Engineer: A lone tryptophan lies among the arginines at the binding site of our target, a SprT-like domain-containing protein from the unclassified Parcubacteria group.

The target sequence is: MGEKIQREHIDTHHEALTVILFDCACEALGLEGYTCRSLRRKSPRGTVLRSYRLGYINLRKKVVTLEMYTYKERRPRSYPALLRTISHELAHVQRPPYRQFFKGRWINRIHYPEFYQQVKQNIVIFKQHPVLQPHFEN

The starting minibinder, 65 residues long, is: MSEAELKERARAALREQGLNPDDYVNLTITRKTDDDGEEYYEVDADTVGDIPPDIVFLALFPDDQ

In silico complex, binder last:
Amino acid sequence: MGEKIQREHIDTHHEALTVILFDCACEALGLEGYTCRSLRRKSPRGTVLRSYRLGYINLRKKVVTLEMYTYKERRPRSYPALLRTISHELAHVQRPPYRQFFKGRWINRIHYPEFYQQVKQNIVIFKQHPVLQPHFEN
Amino acid sequence: MSEAELKERARAALREQGLNPDDYVNLTITRKTDDDGEEYYEVDADTVGDIPPDIVFLALFPDDQ
């Protein structure tokens, strides 16, 4: 019987560069005290539909967790892809969730139009930053 | 599978996990392609209280776990 292969695929150079780019992104947006880390233990079993959250932020701890590898082949994600995820997660700091009374219930609004506008604006800022801009051209 | 069908599957999966699907307001599931050509699904919802929306994602595709 063939064993189910469970892999930790860690590319330390890729992860270190991602952290550097994350720090540059935070600086470019004027955000202090945030750190990032690699999302661990994603299944590498090759189904397209496993684990499609590409990142998340813990606003209390100020930690962004990023999926740094492609889903199927677990190759390093491209830096444009990573920077778009970083923009999305940091937009939660800039445009935080808010409470709204809606149809008799208090809801937590998370991804509202101004949030998505902020994500796009962050990408514009990254494309003008001297350290981040070259990664979008490649 | 249509995105509407994915939404209904996600609601059913939430019930199987003992969760209330109505706590996930304006639930949408969008098929996207990233810069690397990888297809993925983005789950978007407002929530009642501090329920993390990513539980929907984990419930949506139990056959892939």
């Amino acid at each position: 019987m063939g064993e189910k292969i469970q892999r930790e695929h860690i590319d330390t150079h890729h992860e270190a560069l991602t952290v550097i780019l994350f720090d540059c992104a935070c600086e470019a947006l004027g955000l202090e005290g945030y750190t990032c880390r690699s999302l661990r233990r994603k299944s590498p079993r090759g189904t397209v539909l496993r684990s499609y959250r590409l990142g998340y932020i813990n606003l209390r701890k100020k930690v962004v967790t990023l999926e740094m590898y492609t889903y199927k082949e677990r190759r390093p994600r491209s830096y444009p892809a990573l920077l778009r995820t970083i923009s999305h997660e940091l937009a939660h700091v800039q445009r935080p969730p808010y409470r709204q009374f809606f149809k008799g219930r208090w809801i937590n609004r998370i991804h509202y139009p101004e949030f998505y506008q902020q994500v796009k604006q962050n990408i514009v800022i990254f494309k003008q930053h001297p350290v981040l801009q070259p990664h979008f051209e490649n | 599978m249509s995105e509407a069908e994915l939404k209904e599957r996600a609601r059913a999966a939430l019930r199987e996990q003992g969760l209330n699907p109505d706590d996930y307001v304006n639930l949408t599931i969008t098929r996207k392609t990233d810069d690397d050509g990888e297809e993925y699904y983005e789950v978007d919802a407002d929530t009642v209280g501090d329920i993390p929306p990513d539980i929907v994602f984990l419930a949506l595709f139990p056959d892939d776990q």

Analyst: Every structure and outcome here is a model's prediction, plausible but not checked by experiment. Each mutant is compared with the template, the best design so far. Mutations are always in the binder, and the residues they touch are the target's.

Engineer: What does valine 48 to tryptophan do? This loop residue rests against target Arg105.

Analyst: Predicted affinity falls. The mutant has no reliable placement on the target, perhaps because the indole is too bulky here.

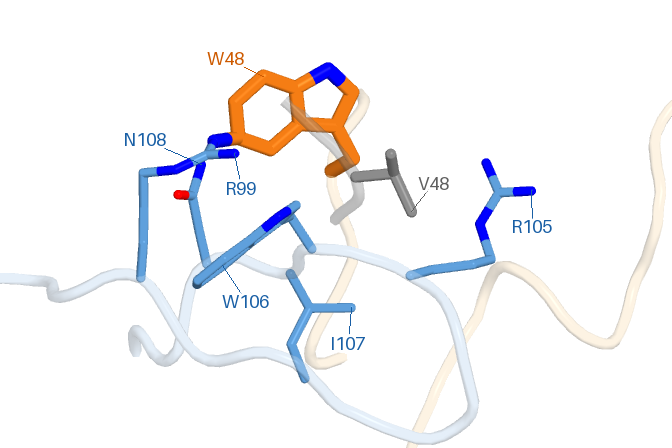
Valine 48 (gray) to tryptophan (orange), with target Arg99, Arg105, Trp106, Ile107 and Asn108 in blue. Dashes in these pictures mark polar contacts in a single prediction; only those that persist from model to model count as bonds in the text.

Engineer: And glutamate 39 to tyrosine, in the second strand, where there is no lasting target contact?

Analyst: It comes out behind in the prediction. Its position is uncertain, and the contacts don't explain the loss.

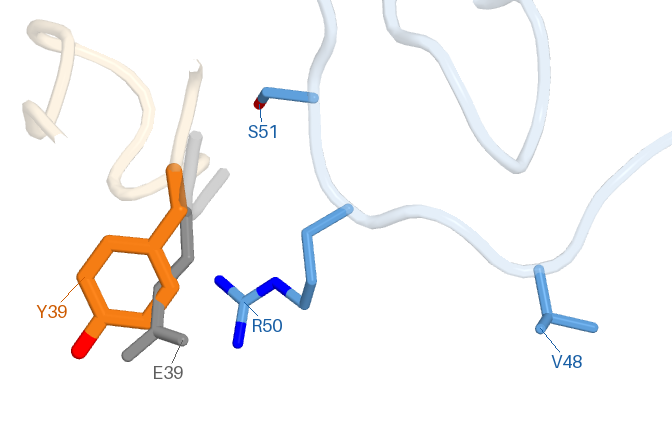
Glutamate 39 to tyrosine, with target Val48, Arg50 and Ser51.

Engineer: Aspartate 34 to alanine? That first-strand residue grazes target Arg77.

Analyst: Predicted binding is reduced, with no clear binding arrangement. The acid may offer a useful attraction to the arginine.

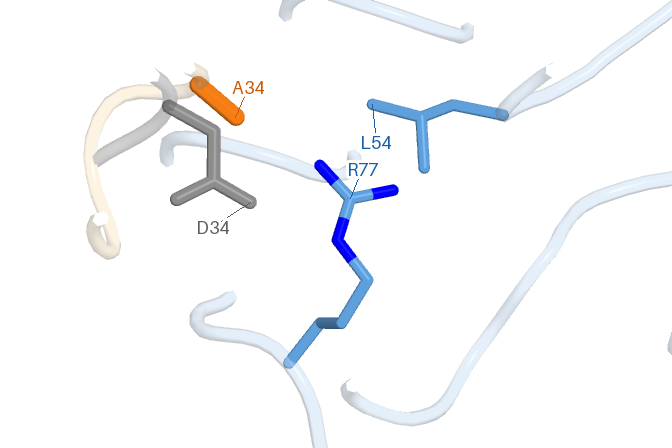
Aspartate 34 to alanine, with target Leu54 and Arg77.

Engineer: Glycine 49 to alanine, in a loop that brushes target Arg99, Trp106 and Asn108?

Analyst: This is expected to be a weaker binder. It can't be placed reliably; the loop may need glycine's flexibility or small size.

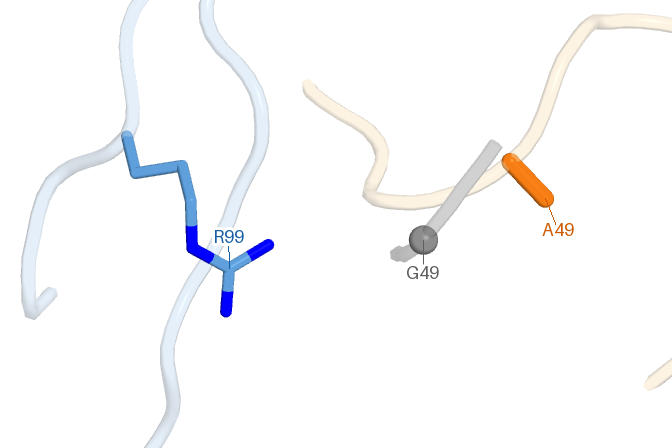
Glycine 49 to alanine, with target Arg99.

Engineer: Binder Asp36, in a loop, touches target Thr70 and Ser78, hydrogen bonding to the serine's side chain and backbone. What about aspartate 36 to tyrosine?

Analyst: Predicted affinity is lower, and the complex is poorly defined. Tyrosine probably can't reproduce the short carboxylate's hydrogen bonds.

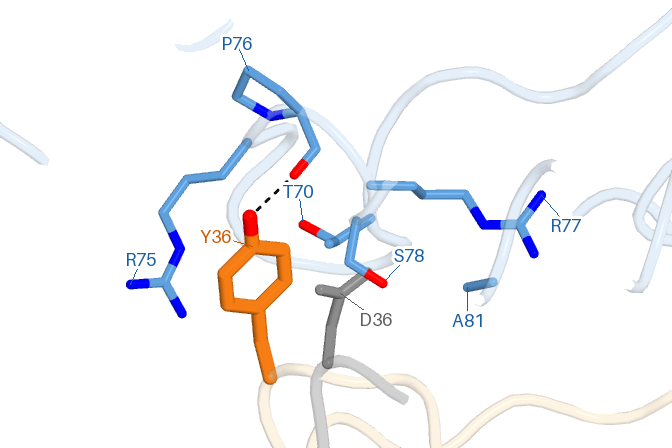
Aspartate 36 to tyrosine, with target Thr70, Arg77 and Ser78.

Engineer: Aspartate 64 to glutamate, in the terminal loop, with no regular partner?

Analyst: Predicted binding is essentially unchanged, so the template stays. Glutamate reaches target Arg41 and forms a salt bridge, possibly too exposed to add much.

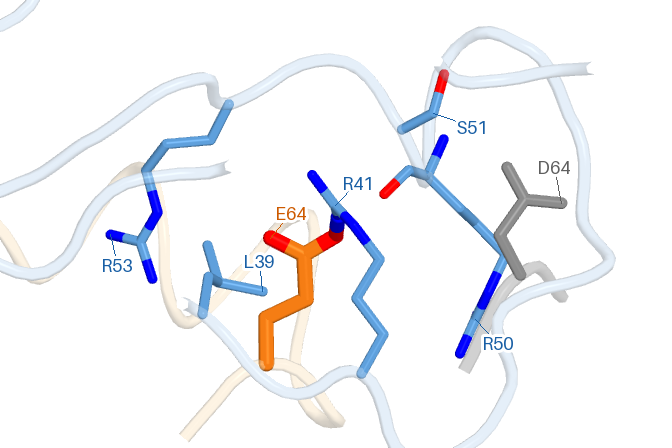
Aspartate 64 to glutamate near target Arg41 and Arg50, with the old binder overlaid on the new pose.

Engineer: Phenylalanine 57 to leucine? It sits in the third strand, just reaching target Arg53.

Analyst: The mutant comes out behind in the prediction and lacks a dependable placement. That faint contact doesn't explain why.

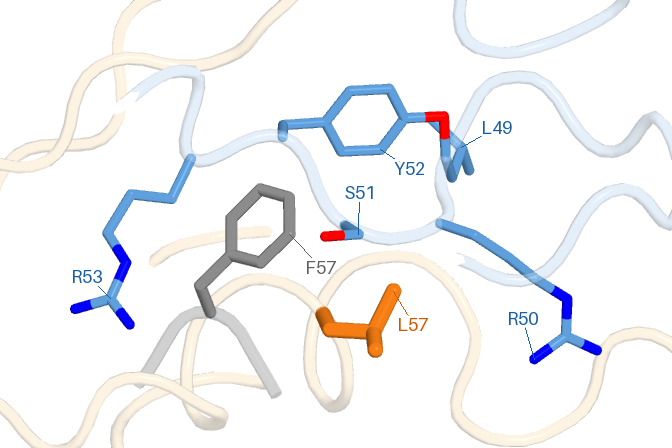
Phenylalanine 57 to leucine, overlaid on the earlier pose, with target Tyr52 and Arg53.

Engineer: Glutamate 38 to glutamine, where the second strand meets target Thr70?

Analyst: Predicted affinity falls, and the binding arrangement is uncertain. The two side chains are similar in size, so the negative charge probably matters.

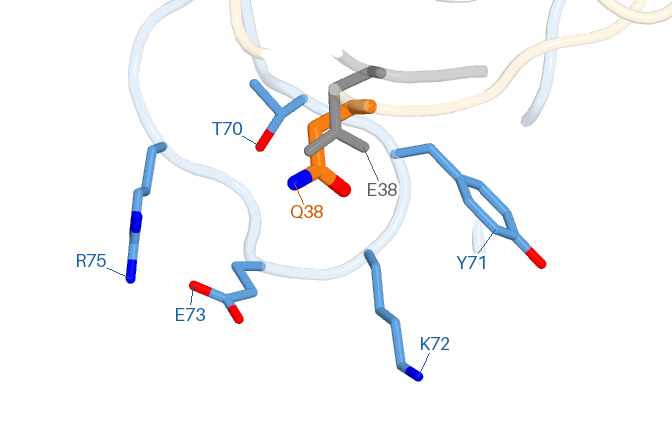
Glutamate 38 to glutamine, with target Thr70, Tyr71 and Lys72.

Engineer: On that strand, binder Asp44 touches and hydrogen bonds to target His111. What about aspartate 44 to valine?

Analyst: Predicted affinity rises sharply, and this becomes the template. Valine lies against His111 without the hydrogen bond, and the binder shifts. Binder Glu16 gains a hydrogen bond to target Ser51, Glu38 to the backbone of target Lys72, and the Ala45 backbone to His111. A nonpolar side chain probably spares the cost of partly burying a charge.

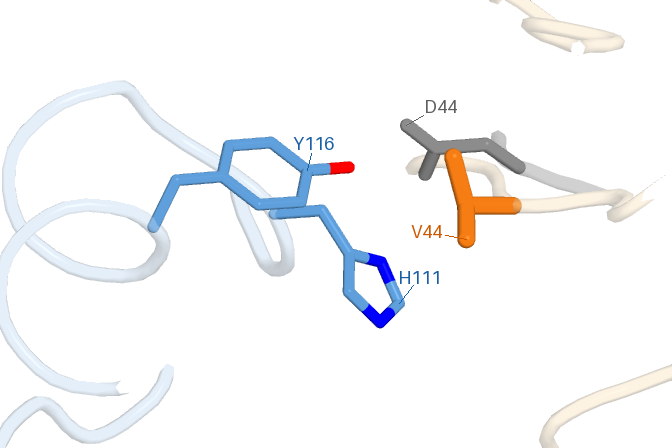
Aspartate 44 to valine, with target His111 and Tyr116.

Engineer: Phenylalanine 61 to glutamine? This loop residue now contacts target Tyr52 and Tyr71, and its backbone pairs with that of Arg50.

Analyst: Predicted binding is improved, and the mutation is carried forward. Glutamine keeps the backbone bond and Tyr71 contact and leans on Arg50, while binder Ala59 takes up contact with Tyr52. A flexible polar side chain may suit this charged neighborhood better.

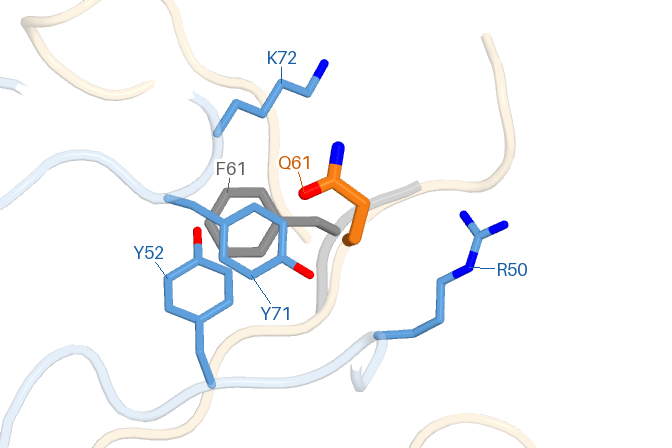
Phenylalanine 61 to glutamine, with target Arg50, Tyr52 and Tyr71.

Engineer: Isoleucine 51 to valine, in a loop resting on target Pro97 and Asn108?

Analyst: Predicted affinity is lower. Valine loses Pro97 and only skims Asn108, suggesting that isoleucine's extra carbon supplies the necessary reach.

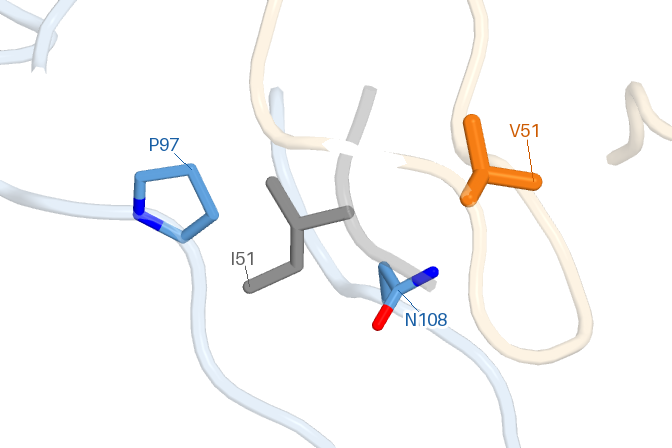
Isoleucine 51 to valine, with target Pro97 and Asn108.

Engineer: In the third strand, binder Ile55 shares a backbone hydrogen bond with target Ile57 and nestles against Leu59, His92 and Pro97. What does isoleucine 55 to phenylalanine do?

Analyst: A weaker binder is expected. The ring keeps those packing partners and adds target Ile57 and Ile110, but the backbone bond disappears. Binder Gly49 and Ile51 gain hydrogen bonds, while binder Gln17 loses its bonds to target Arg53. The extra bulk may pry the paired strands apart.

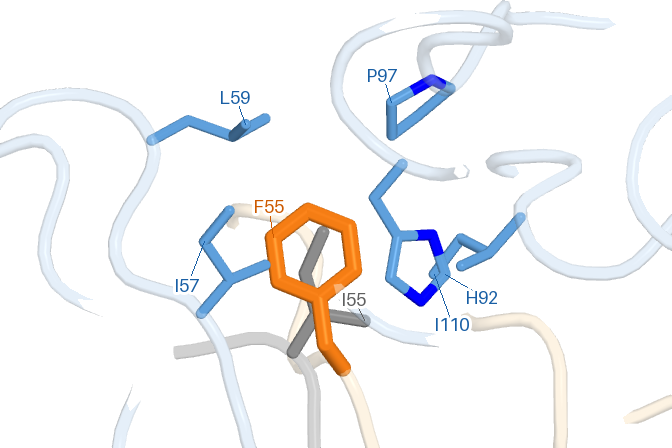
Isoleucine 55 to phenylalanine, with target Ile57, Leu59, His92, Pro97 and Ile110.

Engineer: Leucine 60 to methionine, farther along that strand, in light contact with target Arg50 and Ser51?

Analyst: It comes out ahead in the prediction and becomes the template. Methionine and binder Gln17 both settle against Ser51, and binder Asp35 against target Arg84. The unbranched chain may follow the surface more easily.

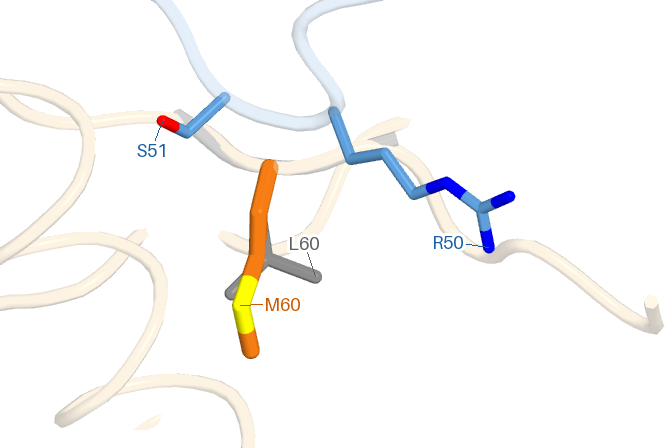
Leucine 60 to methionine, with target Arg50 and Ser51.

Engineer: Isoleucine 55 to proline? The isoleucine still pairs with target Ile57 and touches Leu59, His92 and Pro97.

Analyst: Predicted binding is reduced. Proline contacts only His92 and Ile110, and binder Gln17 loses target Ser51 and Arg53, although the nearby binder loop gains hydrogen bonds. Proline has no amide hydrogen and constrains the backbone, which likely explains the lost pairing with Ile57.

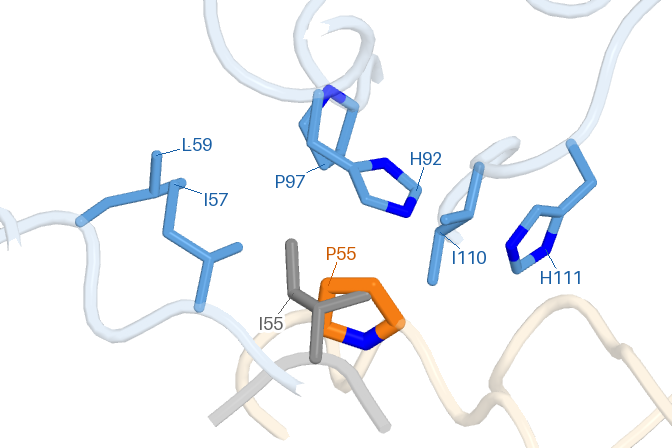
Isoleucine 55 to proline, with target Ile57, His92 and Ile110.

Engineer: Aspartate 63 to serine, where the terminal loop makes a salt bridge with target Arg50?

Analyst: Predicted affinity is about level, and the template stands. Serine hardly reaches Arg50, so the bridge seems dispensable.

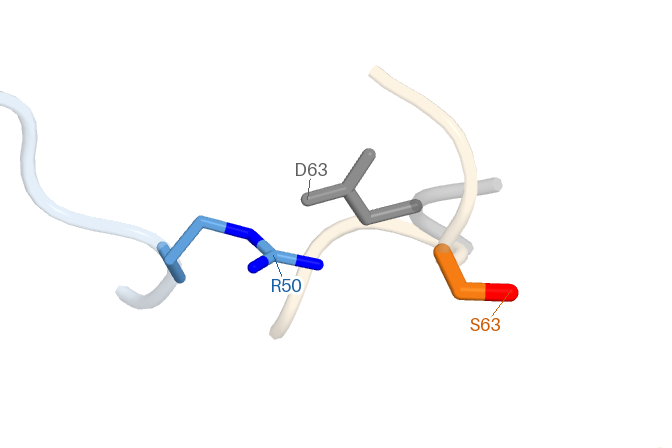
Aspartate 63 to serine, with target Arg50.

Engineer: Valine 44 to isoleucine, at the second strand's contact with target His111?

Analyst: There is little change in predicted binding, so valine stays. Isoleucine keeps that contact, while binder Asp63 loses its salt bridge. Either branched nonpolar residue appears to serve.

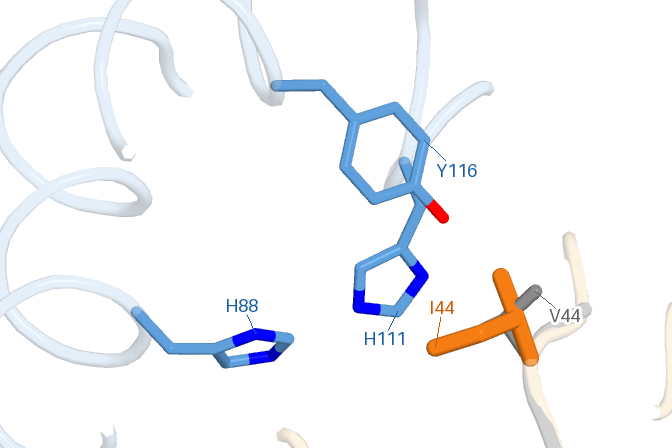
Valine 44 to isoleucine, with target His88, His111 and Tyr116.

Engineer: Aspartate 35 to glutamate? This loop residue lies against target Pro80, Ala81 and Arg84, forming a salt bridge with the arginine.

Analyst: Predicted affinity holds roughly steady, and aspartate is retained. Glutamate keeps Pro80, Ala81 and the bridge but no longer packs against Arg84, and binder Asp63 loses its own bridge. Charge may matter more than length here.

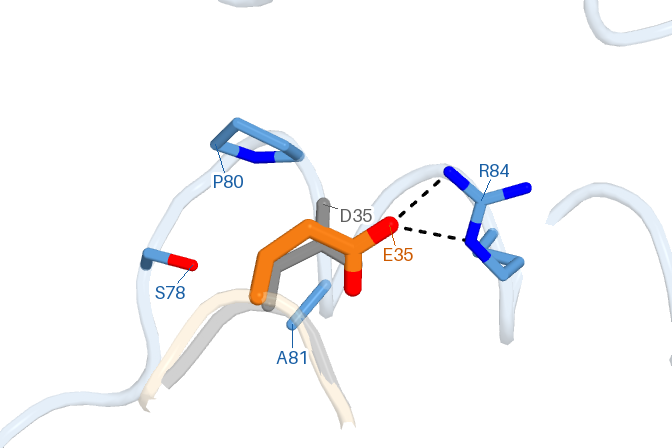
Aspartate 35 to glutamate, with target Pro80, Ala81 and Arg84.

Engineer: Isoleucine 55 to tyrosine, at the strand position bonded to target Ile57 and flanked by Leu59, His92 and Pro97?

Analyst: Predicted affinity is far lower. Tyrosine touches the same residues as phenylalanine and also loses the backbone bond. Binder Gln17 loses its hydrogen bonds to target Arg53, and new contacts, including a salt bridge from binder Asp50 to target Arg99, don't compensate. Bulk probably disrupts the pairing, and burying a hydroxyl may add to the cost.

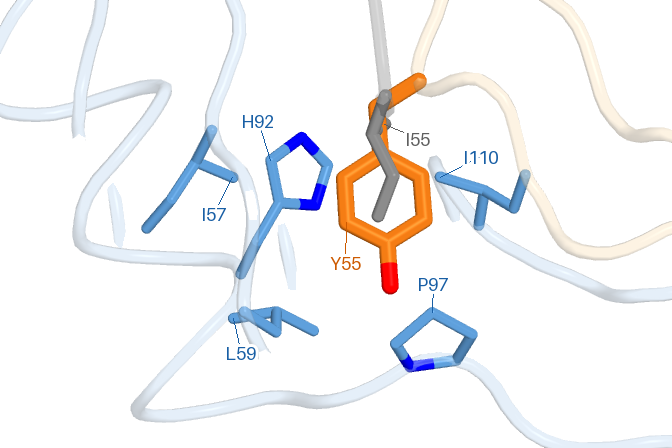
Isoleucine 55 to tyrosine, with target Ile57, Leu59, His92, Pro97 and Ile110.

Engineer: Proline 53 to tyrosine, in a loop skimming target Ile57, Asn58 and Leu59?

Analyst: This mutant comes out behind in the prediction. Tyrosine gains a backbone bond with Leu59 and touches and hydrogen bonds to target Arg60, but binder Gln17 stops packing against Ser51 and binder Asp63 loses its bridge. Proline's rigidity may be worth more than the added contacts.

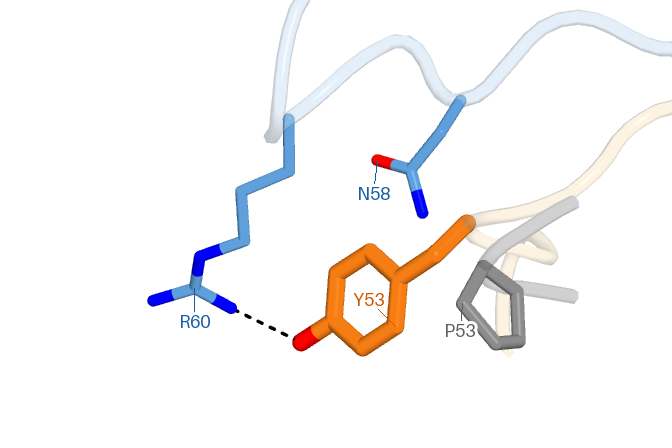
Proline 53 to tyrosine, with target Asn58 and Arg60.

Engineer: Which design is best overall?

Analyst: The one combining aspartate 44 to valine, phenylalanine 61 to glutamine and leucine 60 to methionine. It is expected to be a much stronger binder than the start, and its interface is modelled with confidence.

Its sequence is: MSEAELKERARAALREQGLNPDDYVNLTITRKTDDDGEEYYEVVADTVGDIPPDIVFLAMQPDDQ

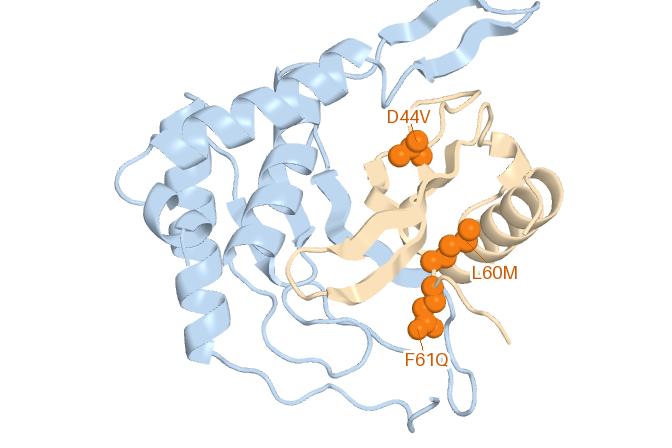
The final complex, with the target pale blue, the binder pale orange and the mutated side chains as orange spheres.

Engineer: What does this target want from a binder?

Analyst: The predictions favor backbone pairing of binder residues 55, 57, 59 and 61 with the target stretch from Arg50 to Ile57. They favor nonpolar side chains that fit closely: isoleucines at 51 and 55 against target Pro97, phenylalanine at 57 against Leu54, Thr85 and His88, and valine or isoleucine at 44 against His111. Flexible methionine and glutamine suit 60 and 61.

Around these, they favor binder acids at 35, 36 and 38, facing target Arg84, Ser78 and Thr70 respectively. Binder Glu16, Gln17 and Asp46 add polar contacts, though no mutant tests them. The predictions argue against aspartate at 44, aromatic rings or proline at 55, and larger residues at loop positions 48, 49 and 53. Extra contacts don't improve predicted binding when they come at the cost of strand pairing.